# Mutating a nanobody at its interface with a cupin domain

The target is a bacterial (S)-ureidoglycine aminohydrolase cupin domain-containing protein.

Target sequence: MSNIVIKQLSDVEIDNMGILNWPIWTCEVSEFPWKYDVEESCLILEGEVSVAAGSDTVQIKAGEFVIFPKGLACVWKVTKPIRKHYQFGG

Starting nanobody, numbered sequentially rather than by an antibody scheme: EVQLVESGGRLVRTGGSLRLSCAASGSTSGIYFLGWFRQAPGKEREVVALIDSSSGSKWHADFVKGRFTISRDNAKNTVYLQMNSLKPEDTAVYYCAAKTLSRPDPYWGQGTQVTVSS

All structures and binding effects here are computed predictions, so experiments might show something different.

## The CDR3 and CDR2 contacts

The first step makes D105W in CDR3, with the starting nanobody as the template, meaning the best design so far. The sequence containing it is predicted to bind the target far more loosely. In the template, the binder's Asp105 forms a salt bridge with target Lys35. Tryptophan removes the charge and adds a bulky ring, and either change could be responsible. The variant has no reliable modelled pose, so its contacts cannot settle the question.

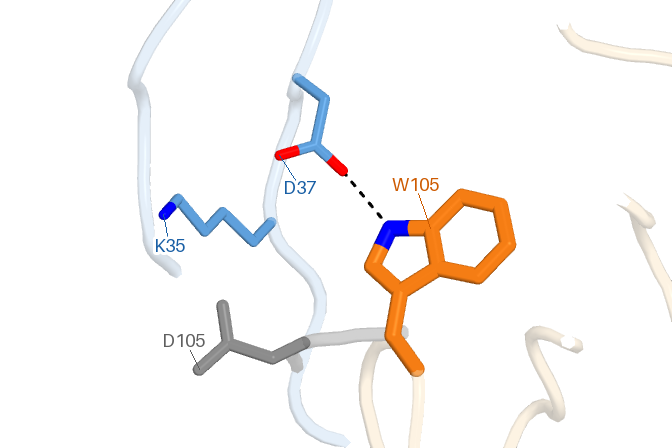
D105W near target Lys35 and Asp37, with the old side chain in gray, the new one in orange and target residues in blue. Throughout, dashed lines are the polar contacts of just the one model drawn; the description keeps to bonds found in a majority of the models.

With the template as the baseline, L50D in CDR2 sharply lowers predicted affinity. The binder's Leu50 rests against the ring of target Phe88, while the aspartate variant cannot be placed with confidence. Burying a carboxylate against a nonpolar ring strips away its water without offering a partner, which may explain the loss.

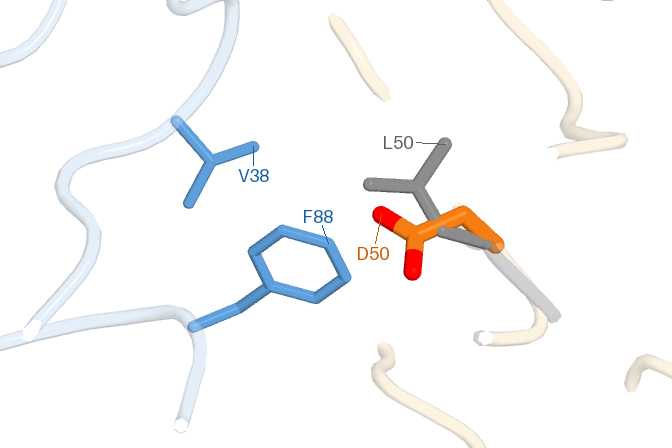
L50D laid onto the template's pose, with target Val38 and Phe88.

According to the structural model, L101W in CDR3 greatly decreases binding. The binder's Leu101 lies against target Phe32 and Trp34. Another aromatic ring might seem a natural match for these two, but no dependable pose emerges. Perhaps the broad, rigid indole cannot fit where leucine does.

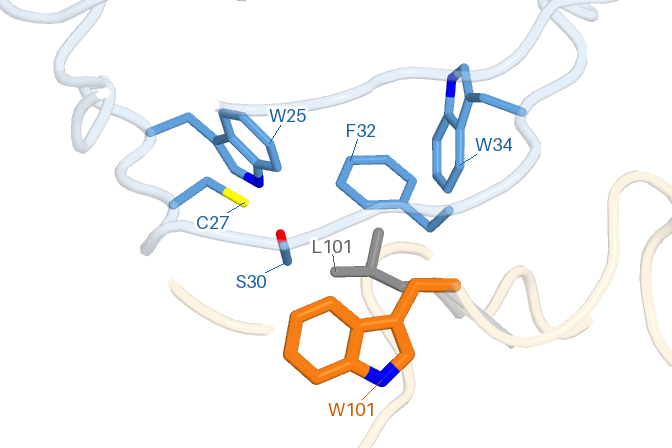
L101W among target Trp25, Cys27, Ser30, Phe32 and Trp34.

After D52L in CDR2, predicted binding deteriorates severely. The binder's Asp52 makes a hydrogen bond to target Tyr86. Leucine has a similar branched shape but no polar group to keep that bond. This is a plausible cause, although the variant's position on the target is uncertain.

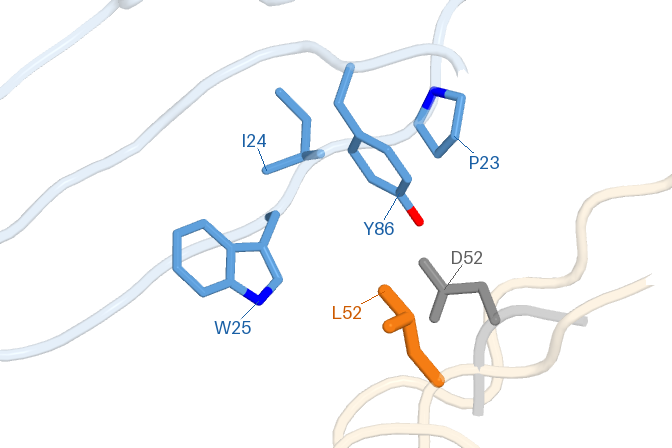
D52L with target Pro23, Ile24, Trp25 and Tyr86.

Computed binding after L101R in CDR3 is about on par with that of the template. Arg101 keeps leucine's contact with target Phe32, gives up the one with Trp34 and adds a hydrogen bond to target Ser30. The binder's Pro104 also loses its contact with Trp34. Arginine has a flexible, partly nonpolar stem and a polar tip, so it may be trading packing for hydrogen bonding at little net cost. With no clear gain, the template keeps leucine.

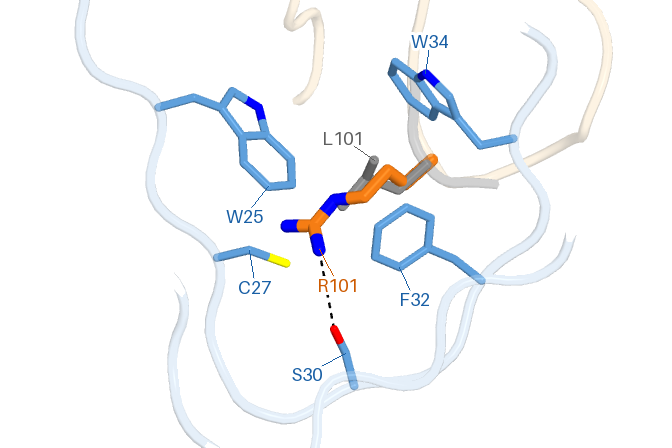
L101R with nearby target residues, including Ser30, Phe32 and Trp34.

## CDR3 beside target Lys35 and Asp37

The next step is P106R in CDR3, and the predicted verdict is that it destabilizes binding. The binder's Pro106 only grazes target Asp37, whereas Arg106 forms a salt bridge with it. Nearby, however, binder Pro104 loses its packing against target Trp34, and binder Asp105 loses its salt bridge to target Lys35. The long side chain seems to gain its charge pair by disturbing the loop, which is a reason to check the neighbours of any attractive new contact.

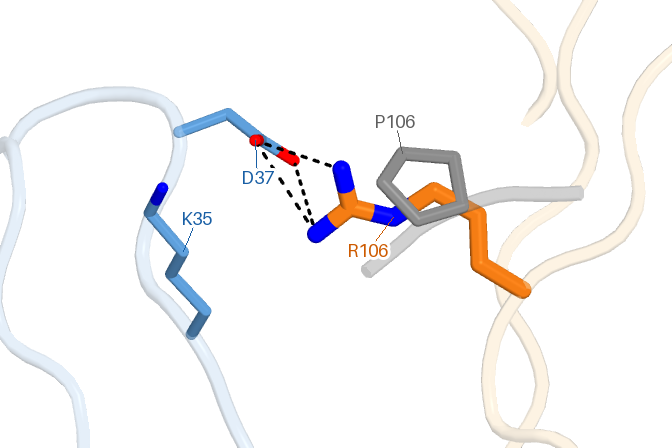
P106R beside target Lys35 and Asp37.

The sequence containing K99F, also in CDR3, is expected to bind much more loosely. The binder's Lys99 lies against target Trp34, donates a hydrogen bond to the backbone of target Lys35 and pairs with the charge of target Asp37. Phenylalanine could in principle supply the packing, but it cannot supply either polar interaction. The variant yields no trustworthy pose.

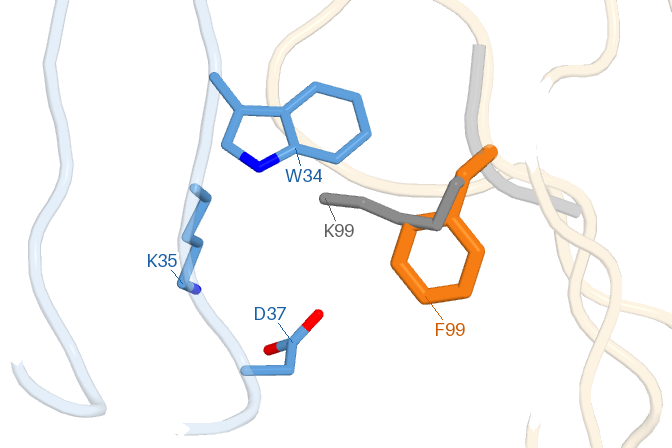
K99F with target Trp34, Lys35 and Asp37.

Relative to the template, K99G lowers modelled affinity by a wide margin. Glycine removes the side chain that reaches target Trp34, Lys35 and Asp37, and the pose is again unresolved. Since both a bulky ring and an absent side chain do badly, the loss of lysine's own interactions is a likelier common cause than crowding.

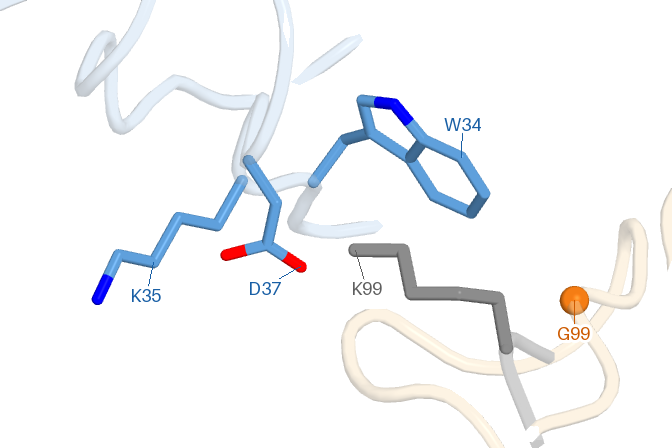
K99G with target Trp34, Lys35 and Asp37.

## CDR2 against target Phe88

In the model, L50W strongly decreases binding to the target. Tryptophan is largely nonpolar, like the binder leucine that touches target Phe88, yet the variant finds no convincing placement. Hydrophobic character alone appears insufficient here, and the larger ring may exceed the available room.

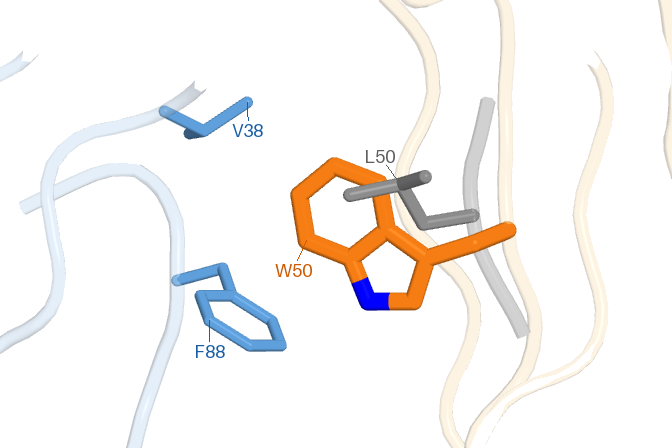
L50W beside target Val38 and Phe88.

Predicted binding after L50N deteriorates steeply. Asparagine is close to leucine in size, but its polar amide is a poor partner for target Phe88, and the resulting pose is unreliable. Taken together, aspartate, tryptophan and asparagine suggest that binder position 50 needs both a nonpolar surface and moderate size.

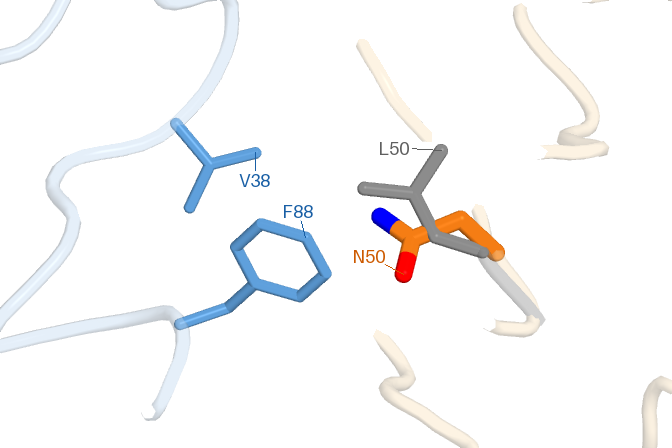
L50N laid onto the template's pose, with target Val38 and Phe88.

## The loops around target Pro33, Pro23 and Trp25

Binding after P104A in CDR3 is predicted to be better than that of the template. The binder's Ala104 sits against target Pro33 and Trp34 just as proline does, so the contacts do not explain the gain. One possibility is that removing proline's ring lets the backbone settle more comfortably. P104A is carried forward into the template.

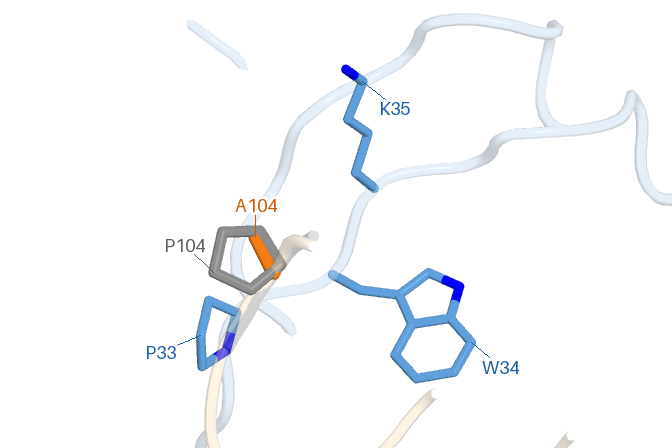
P104A with target Pro33, Trp34 and Lys35.

The following step, S57N in CDR2, comes out as roughly neutral for predicted binding. Like serine, the binder's Asn57 touches target Pro23, and it adds a hydrogen bond to target Tyr86. That bond may only repay the cost of taking the amide out of water. The template retains Ser57.

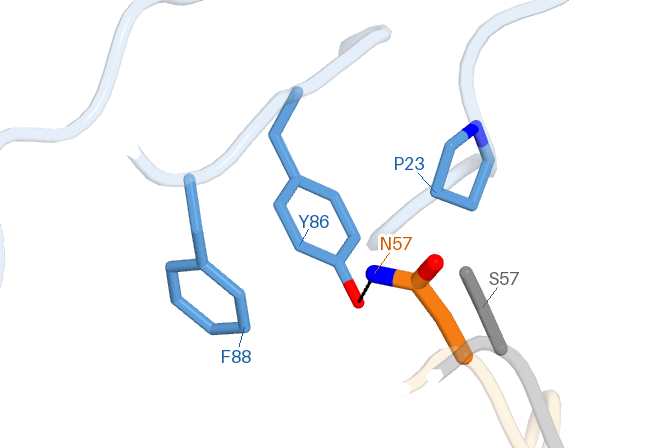
S57N near target Pro23, Tyr86 and Phe88.

The sequence containing Y32Q in CDR1 is predicted to bind the target more tightly. The binder's Tyr32 leans on target Trp25, whereas Gln32 forms a hydrogen bond with Trp25 and makes contact with target Trp34. The slimmer, more flexible side chain may suit these tryptophans better because it can engage both. Y32Q joins P104A in the template.

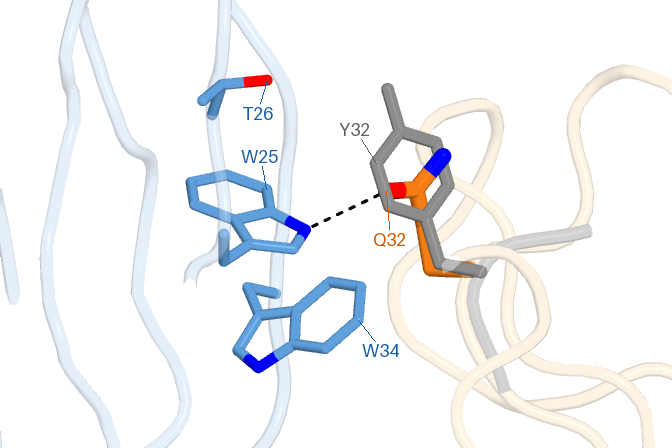
Y32Q with target Trp25, Thr26 and Trp34.

## Around target Asp37 and Val38

Against this updated template, K99D in CDR3 drastically lowers computed affinity. Aspartate is much shorter than the binder lysine that lies along target Trp34, and it would bring a negative charge toward target Asp37 in place of a salt bridge. Without a credible pose, repulsion remains an inference. What phenylalanine, glycine and aspartate all lack is lysine's long, positively tipped chain.

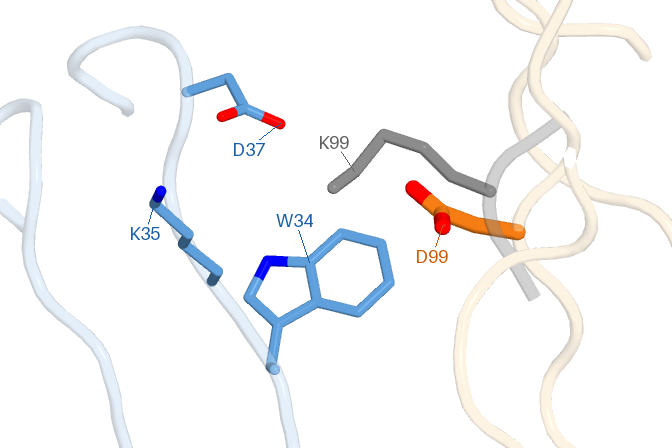
K99D with target Trp34, Lys35 and Asp37.

According to the structural model, W59S in CDR2 decreases binding by a large amount. The binder's Trp59 covers target Val38 and Phe88, while the serine variant has no well-defined placement. A small polar side chain probably leaves too much of this nonpolar patch uncovered, and Trp59 stays.

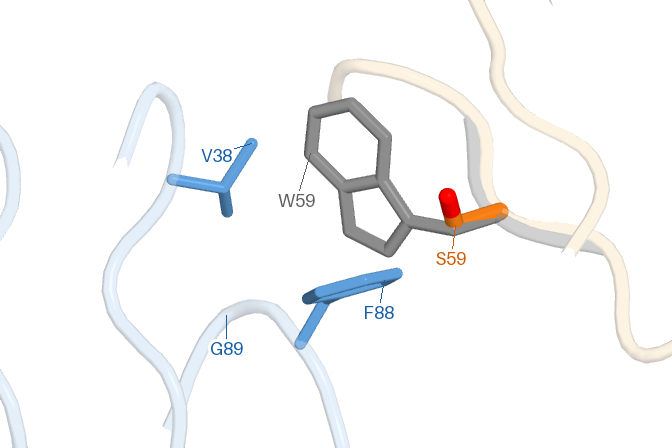
W59S laid onto the template's pose, with target Val38, Phe88 and Gly89.

After P106N in CDR3, predicted binding improves. Proline's glancing contact with target Asp37 becomes a hydrogen bond from the binder's Asn106. Elsewhere, binder Phe33 gains contact with target Trp25, and the backbone of binder Ala104 forms a hydrogen bond with the backbone of target Lys35. There is also a possible cost, since binder Asp105 now sits close to the like charge of target Asp37.

Compared with arginine at this position, the compact amide may reach Asp37 while letting the loop lie closer to the target. The comparison is imperfect, because arginine was tested without P104A and Y32Q. P106N becomes part of the template.

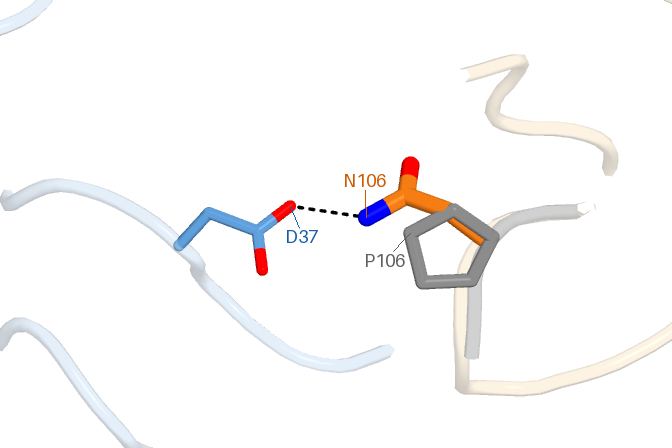
P106N beside target Asp37.

## CDR3 against target Phe32 and Trp34

Modelled binding after L101P is far worse than that of the template. The binder's Pro101 still touches target Phe32 but no longer reaches Trp34. Binder Phe33 loses its contact with target Trp25, and the close approach of binder Asp105 to target Asp37 disappears as well. Arginine at position 101 also gives up Trp34 with little effect, so that loss alone is an unlikely explanation. Proline offers no compensating hydrogen bond and may distort the loop. The template keeps Leu101.

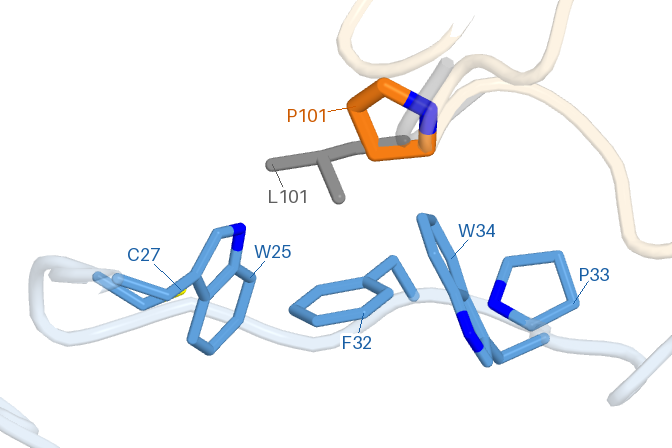
L101P among target Trp25, Cys27, Phe32, Pro33 and Trp34.

## The interface as a whole

The best design is Y32Q+P104A+P106N. It is predicted to bind far better than the starting nanobody, and its interface is modelled with confidence.

Its sequence is: EVQLVESGGRLVRTGGSLRLSCAASGSTSGIQFLGWFRQAPGKEREVVALIDSSSGSKWHADFVKGRFTISRDNAKNTVYLQMNSLKPEDTAVYYCAAKTLSRADNYWGQGTQVTVSS

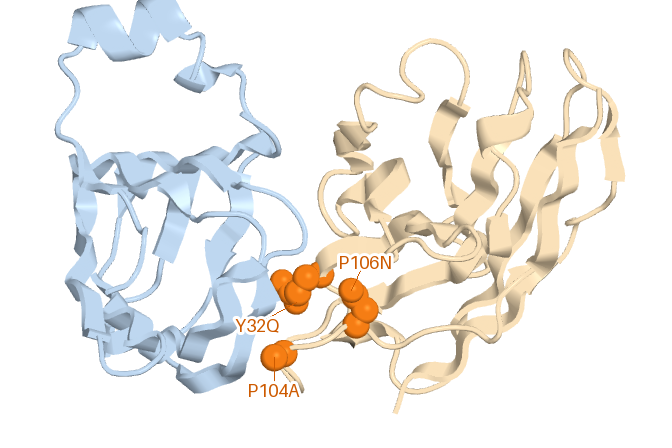
The whole complex, with the target in pale blue, the binder in pale orange and the side chains of Y32Q+P104A+P106N as orange spheres.

The predictions favor a binder that covers this target's aromatic surface with nonpolar side chains of suitable size. Binder Leu50 meets target Phe88, and binder Trp59 spans Val38 and Phe88 while hydrogen bonding to the Phe88 backbone. Binder Phe33, which was never mutated, touches target Trp25, Trp34, Tyr86 and Phe88. At binder position 101, beside target Phe32, leucine or a flexible arginine is tolerated.

Among the binder's polar residues, the predictions favor keeping Lys99 for target Asp37 and the Lys35 backbone, and Asp52 for target Tyr86. They prefer glutamine at position 32 beside the target's tryptophans, and alanine at 104 and asparagine at 106 in place of the CDR3 prolines. Binder Asp105 is less clear: tryptophan there does badly, yet in the final model the aspartate lacks its original salt bridge and lies near a like charge.

The changes to avoid, on these predictions, are polar or oversized residues at binder position 50, a nonpolar residue at 52, a small polar one at 59, loss of the lysine at 99, and tryptophan or proline at 101. They also give no reason to add a hydrogen bond or salt bridge for its own sake, as binder Asn57 and Arg106 illustrate. A new polar contact appears most useful when the surrounding packing holds or grows.